User: The target is a bacterial ABM domain-containing protein: MTGNASANAPVQVLLAGRTASLIRLTCKPGLRPALLDVLNNYLDRLGEEPGTELFTLSIDPDNDDLVWMYEVFANEDAQREHMQAPAVGEMLSLMQELLDGPPAVLRMMPLRLSLQETVLSDEFEL

The starting binder is a nanobody, numbered sequentially along its chain: QVQLVESGGGLVQAGGSLRLSCAASGSIANANFLGWYRQAPGKQRELVAAIINPEFEYYADSVKGRFTISRDNAKNTVYLQMNSLKPGDTAVYYCNLGIMEGGERYDYWGQGTQVTVSS

Predicted structure:
Amino acid sequence: MTGNASANAPVQVLLAGRTASLIRLTCKPGLRPALLDVLNNYLDRLGEEPGTELFTLSIDPDNDDLVWMYEVFANEDAQREHMQAPAVGEMLSLMQELLDGPPAVLRMMPLRLSLQETVLSDEFEL
Amino acid sequence: QVQLVESGGGLVQAGGSLRLSCAASGSIANANFLGWYRQAPGKQRELVAAIINPEFEYYADSVKGRFTISRDNAKNTVYLQMNSLKPGDTAVYYCNLGIMEGGERYDYWGQGTQVTVSS
């Protein structure tokens, strides 16, 4: 039976075999808007990297210099390809001009993504 | 050491245009960051527009579509074309140049030029 999810059940993806990173960026004072513009410009082109399966971008609510990112890759090869992509190289070069120190990176092995179907229908055109 | 001198500020009525210039005493061809900041009385200085290594252009939301940053490497000059000016654009405008030398970032600043937009 296709579409086996029950009415109102969350969309679930088992992520075993994926890799992930939680990243904290510290920008120079006053430059967070420029950093976000650089990151959004990159993210608008994320379709060029199908192996970069999820990319979230968040601002820190208590510190105006902090940006948080969470990334999920299809596998280690996809993560390696991401790090070698020309668009990523361009983004990293621009970020170097805006950051106050290196990114803090926490590597993770993700297991599961669950997302409410109403979020997909209401906020995303899937 | 690089010196930066801004010019082109002044008094203009709302809806008008101004072009700011920032003349550098040295080459800007290899600058990693070329920026225009502004500071209104009692407010924090804010980045208005920048060219970030090598050619990425940033504009603050408040000026998008109205302001254009550009550079002339032959004249070692950075420009800010300001169109459709509003009273809220009134500020001292500062030019900023960021250069990497020996693995270190150096920032140079101009003295600023006043822009006043009357209603």

Where does it sit?

Advisor: On a mostly helical surface of the target: L31, P33, A34, D37, V38 and N41 along one stretch, S93, L94, Q96, E97 and L98 along another, and K28 in a loop. All structures and outcomes here come from computation, not experiment.

User: I'll name changes on the binder and the residues they touch on the target. In CDR2, N53 hydrogen-bonds to S93 and rests on E97. In CDR3, G98 has no stable contact, while R105 forms a salt bridge with E97 near the like-charged K28. Do N53R, G98R and R105K together leave predicted affinity intact?

Advisor: No, predicted affinity drops sharply. The variant has no reliable pose, so contacts cannot show which change is responsible. The starting design remains the current lead.

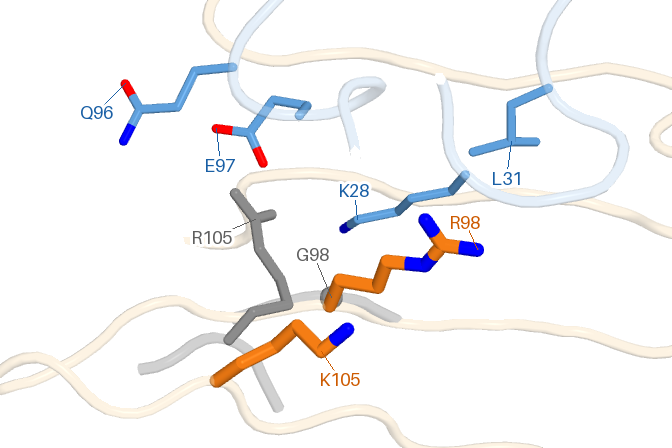
R105K and G98R are overlaid on the earlier pose near target K28, L31, Q96 and E97, with old side chains gray, new ones orange and target residues blue. Each close-up shows one of several predicted models, with close polar atoms joined by dashes; the discussion ignores those that don't recur across predictions.

User: Take N53R with F56Y and M100E instead. F56 in CDR2 lies against D37, V38, N41 and L94, and M100 in CDR3 grazes Q96. Is predicted affinity enhanced over the current lead?

Advisor: Yes, enhanced, and all three changes carry forward. R53 trades its S93 hydrogen bond for a salt bridge with E97. Y56 still packs against V38 and L94 but now hydrogen-bonds to N41 and D37, including the D37 backbone. E100 makes no lasting contact. Elsewhere, binder N32 gains a hydrogen bond to E97, and binder L47 leaves L31. The new polar pairings probably help, though no change is isolated.

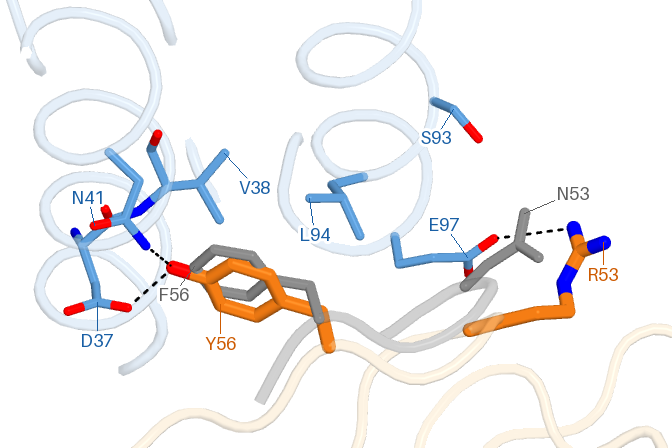
F56Y and N53R are shown with target D37, V38, N41, S93, L94 and E97.

User: F33 in CDR1 touches L31, I52 in CDR2 nestles against L94, E97 and L98, and Y56 has those hydrogen bonds. What's the likely effect of F33Y, I52L and Y56R?

Advisor: Likely a large loss in predicted binding, with no dependable pose. Reshaping the packing at 52 or removing the ring at 56 could matter, but the changes cannot be separated here.

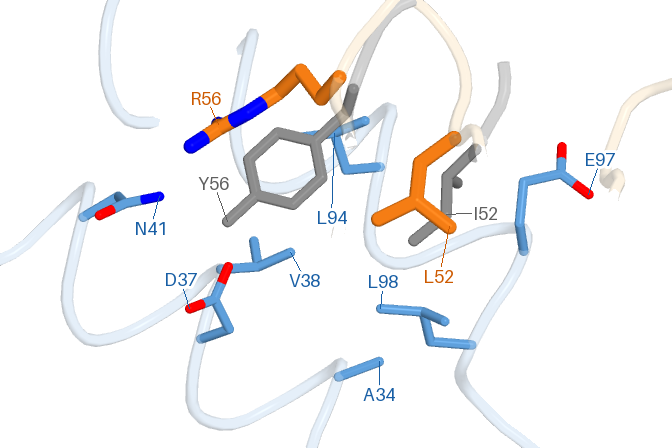
Y56R and I52L are overlaid on the earlier pose near target D37, V38, N41, L94, E97 and L98.

User: Then classify Y56R alone, replacing the tyrosine that bonds to D37 and N41, as affinity-enhancing, affinity-reducing or neutral.

Advisor: Strongly affinity-reducing in the predictions, again without a credible pose. Arginine could in principle pair with D37, but its flexible, charged side chain is probably a poor substitute for a ring against V38 and L94.

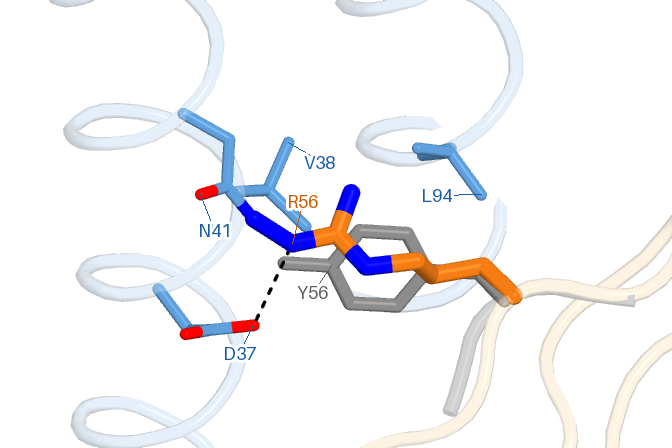
Y56R is shown with target D37, V38, N41 and L94.

User: P54 in CDR2 only brushes L94. Choose one label for P54G: beneficial, detrimental or neutral.

Advisor: Beneficial, by prediction, and it joins the current lead. G54 has no persistent contact itself, but neighboring R53 gains a hydrogen bond to S93 and packs against L94, while framework L47 returns to L31. Replacing rigid proline with glycine may let the loop settle more closely.

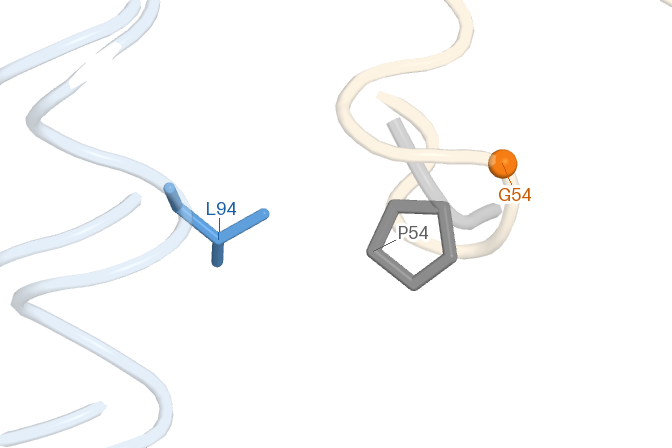
P54G is shown beside target L94.

User: R53 now contacts S93, L94 and E97, Y56 also reaches the V38 backbone, and Y58 in CDR2 covers P33, A34 and D37. With R53K, Y56H and Y58L, is the binder a weaker or stronger partner?

Advisor: Much weaker, it appears from the modelling, which finds no convincing pose. Lysine keeps the charge, but histidine is shorter than tyrosine and leucine lacks its flat face. Any of the three could contribute.

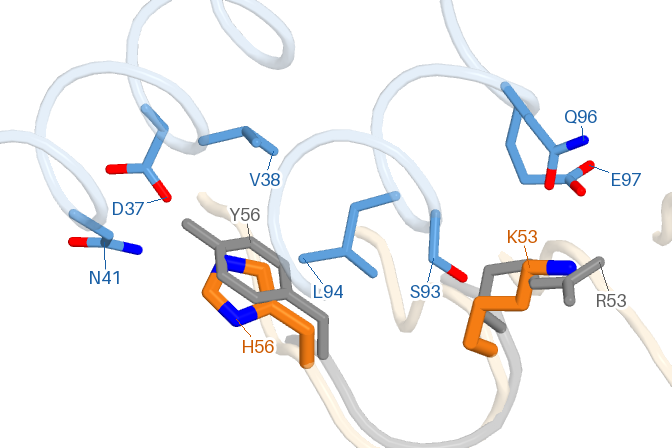
Y56H and R53K are shown with target D37, V38, N41, S93, L94, Q96 and E97.

User: Y56 both packs and hydrogen-bonds around D37, V38 and N41. Does Y56M leave predicted affinity intact?

Advisor: No, it falls steeply. M56 still touches D37, V38 and L94, but the hydrogen bonds and the N41 contact vanish. Binder R53 adds packing against S93 without making up the loss. Hydrophobic contact alone seems insufficient at 56.

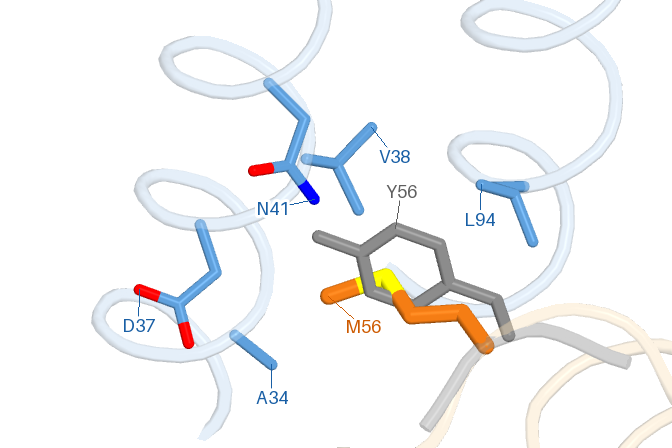
Y56M is shown with target A34, D37, V38, N41 and L94.

User: And Y56L, at that same spot between D37, V38, N41 and L94? Is predicted affinity enhanced over the current lead?

Advisor: No, greatly diminished. L56 touches only L94, and binder I52 loses L98, although R53 again packs against S93. Leucine is probably too short to span the two helical stretches, and its side chain cannot hydrogen-bond.

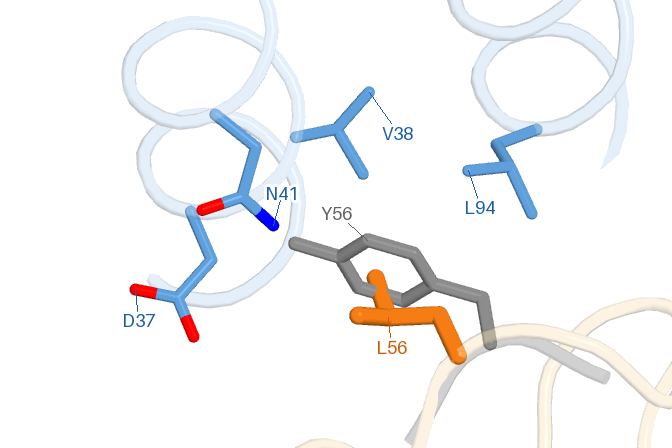
Y56L is shown with target D37, V38, N41 and L94.

User: R53 and R105 each form a salt bridge with E97, and Y56 bonds to D37 and N41. What's the likely effect of R53L, Y56W and R105L?

Advisor: Likely a major loss in computed binding, and the placement becomes uncertain. Leucines cannot pair with the charge on E97, and tryptophan may be too bulky for the tyrosine's space, but neither explanation is tested separately.

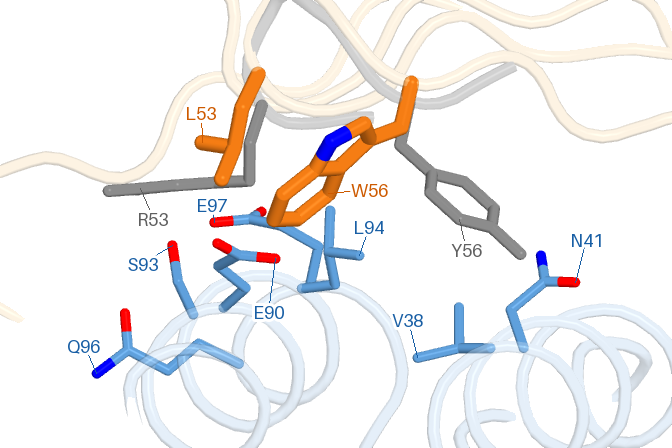
Y56W and R53L are overlaid on the earlier pose near target V38, N41, S93, L94 and E97.

User: In the current lead, F33 only skims E97 and L98. How would you classify the effect of F33N on affinity?

Advisor: Markedly affinity-reducing, as modelled, with no trustworthy pose. Such light contacts don't explain that. A small polar residue may support the binder's own loops poorly, or suit the neighborhood of L98 less well.

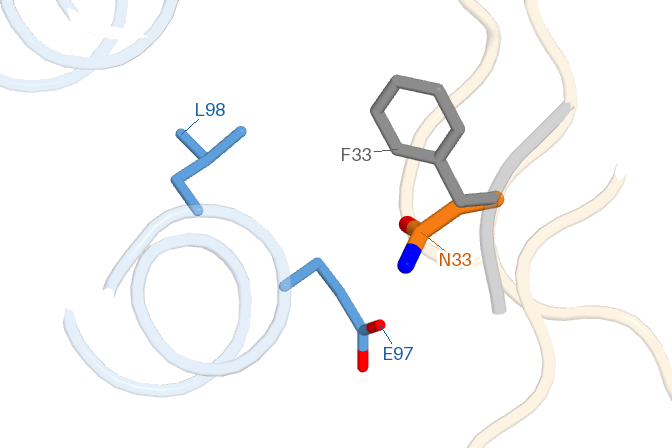
F33N is overlaid on the earlier pose near target E97 and L98.

User: Alongside F33 at that edge, I52 sits against L94, E97 and L98, and R53 pairs with E97. Are F33I, I52R and R53Y together beneficial, detrimental or neutral?

Advisor: Predicted to be highly detrimental, with no well-defined pose. The combination puts a charge where a side chain meets leucines and removes one that meets a glutamate. Both are plausible costs, and the share of F33I is unknown.

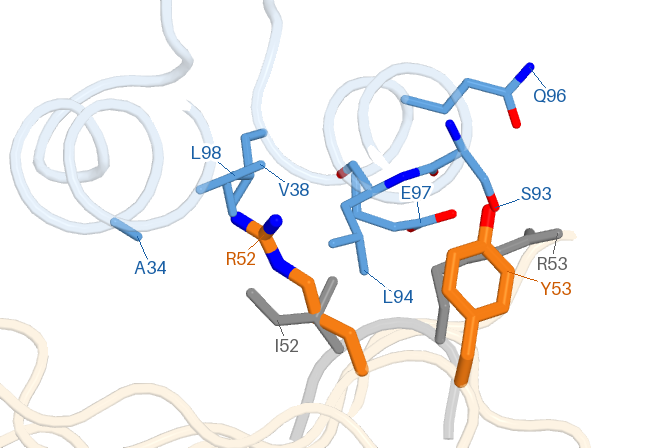
I52R and R53Y are overlaid on the earlier pose near target S93, L94, Q96, E97 and L98.

User: Y56 bonds to D37 and N41, Y58 lies over P33, A34 and D37, and R105 pairs with E97. Do Y56F, Y58F and R105K make a weaker or stronger partner?

Advisor: Weaker, the predictions suggest, though less drastically. Both phenylalanines keep their packing, but F56 has no hydroxyl for hydrogen bonds. K105 loses the E97 salt bridge while staying near the positive K28. Those lost polar contacts probably account for the decline.

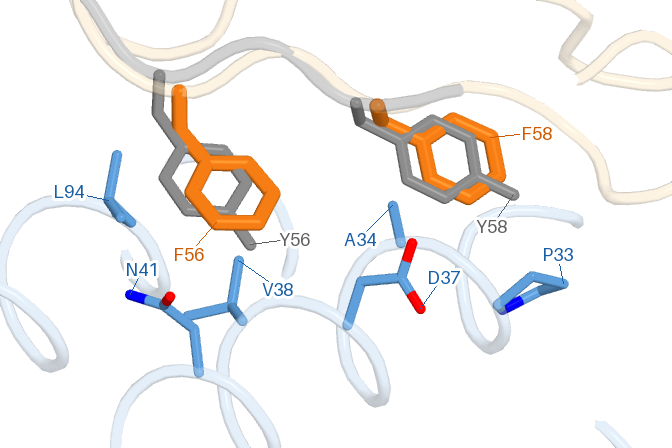
Y56F and Y58F are shown with target P33, A34, D37, V38, N41 and L94.

User: N32 in CDR1 hydrogen-bonds to E97, F33 lightly touches E97 and L98, and G98 has no regular partner. Do N32L, F33M and G98R leave predicted affinity intact?

Advisor: No, predicted affinity actually increases, and this becomes the current lead. L32 gives up the hydrogen bond but stays against E97, and M33 packs against L98. R98 rests on K28, forms a salt bridge with E97 and hydrogen-bonds to its backbone. Binder R105 gains a hydrogen bond to Q96 and is no longer close to K28.

Better packing and charge pairing probably contribute, but the credit is shared. G98R also appeared in the first design, so that loss did not rule it out in other company.

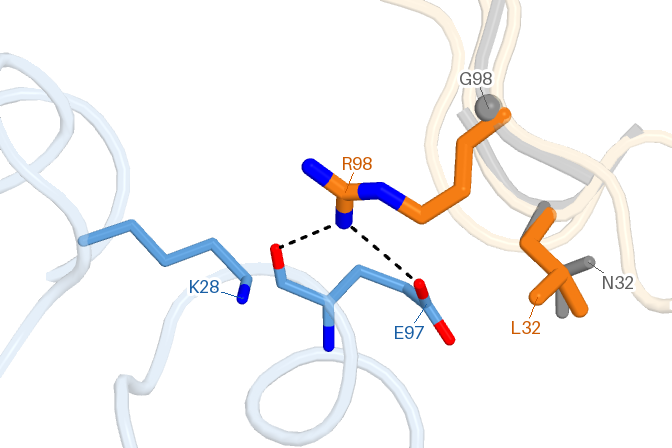
G98R and N32L are shown with target K28 and E97.

User: R53 meets L94 and E97, Y56 bonds to D37 and N41, and Y58 covers P33, A34 and D37. Do R53D, Y56F and Y58P enhance predicted affinity over the current lead?

Advisor: No, it is severely diminished, and no pose is reliable. Aspartate could repel E97, phenylalanine lacks the hydroxyl, and proline could distort the backbone. Their individual effects remain unresolved.

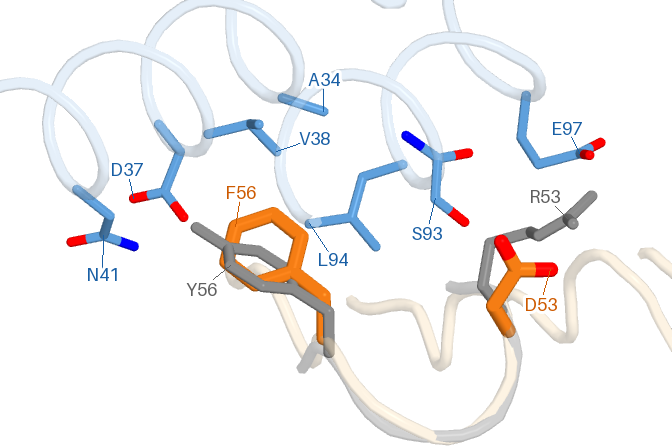
Y56F and R53D are overlaid on the earlier pose near target D37, V38, N41, S93, L94 and E97.

User: I52 contacts L94, E97 and L98, Y56 keeps its bonds to D37 and N41, and R98 engages K28 and E97. What's the likely effect of I52T, Y56R and R98Y?

Advisor: Likely a heavy loss in predicted binding, without a settled pose. Y56R was already very costly alone in an earlier lead, so this says little about the other two changes.

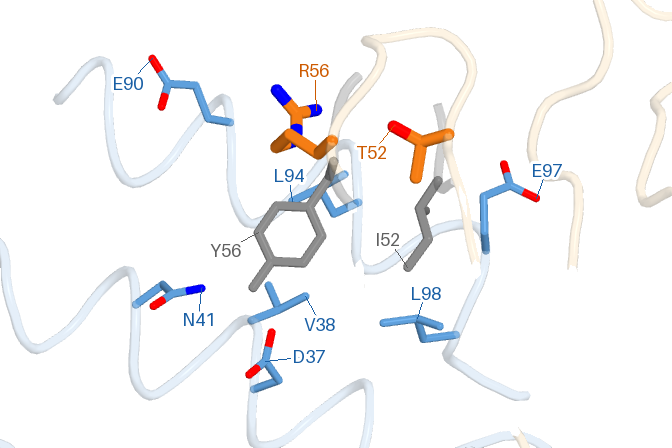
Y56R and I52T are overlaid on the earlier pose near target D37, V38, N41, L94, E97 and L98.

User: M33 touches L98, Y56 bonds to D37 and N41, and R98 pairs with E97. Classify the return to starting residues with M33F, Y56F and R98G.

Advisor: Affinity-reducing, according to the predictions. F33 makes only glancing contact with E97 and L98, F56 packs without hydrogen bonds, and G98 loses the arginine's contacts. This supports the three replaced residues as a group without ranking them.

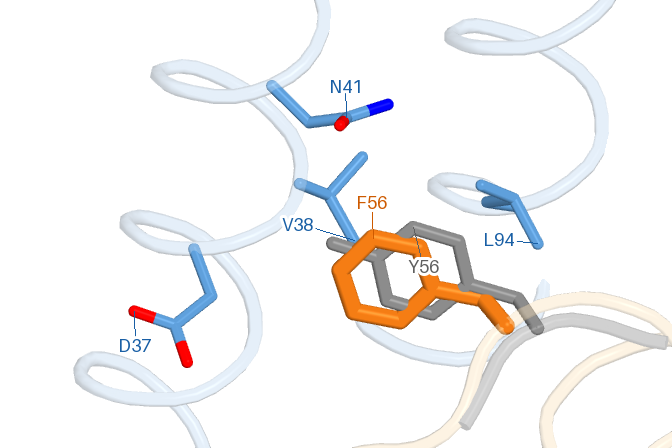
Y56F is shown with target D37, V38, N41 and L94.

User: Which design comes out best overall?

Advisor: The one carrying N32L, F33M, N53R, P54G, F56Y, G98R and M100E. It has a confident modelled interface and is predicted to bind far better than the start.

Its sequence is: QVQLVESGGGLVQAGGSLRLSCAASGSIANALMLGWYRQAPGKQRELVAAIIRGEYEYYADSVKGRFTISRDNAKNTVYLQMNSLKPGDTAVYYCNLRIEEGGERYDYWGQGTQVTVSS

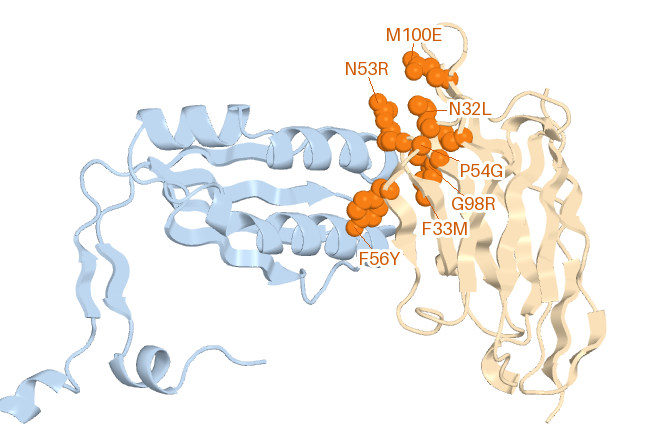
The whole final complex shows the target in pale blue and the binder in pale orange, with side chains that differ from the start as orange spheres.

User: What does this target want from a binder?

Advisor: The predictions favor tyrosine at binder position 56, with its ring against target V38 and L94 and its hydroxyl available to D37 and N41. They favor arginines at 53, 98 and 105 around target E97, and hydrophobic I52 and M33 against the target's leucines. Glycine at 54 seems to help indirectly, while the separate value of L32 and E100 is unclear.

On the other stretch, the binder's aromatic Y58 covers target P33, A34 and D37. Its framework Y37 and L47 meet target L31, and its K64 pairs with target D37, though those framework positions are never varied.

The clearest changes to avoid are arginine, methionine or leucine at 56 and asparagine at 33, each predicted to be very costly alone. Removing the arginines or replacing I52 also looks unfavorable, but that evidence comes only from combined changes.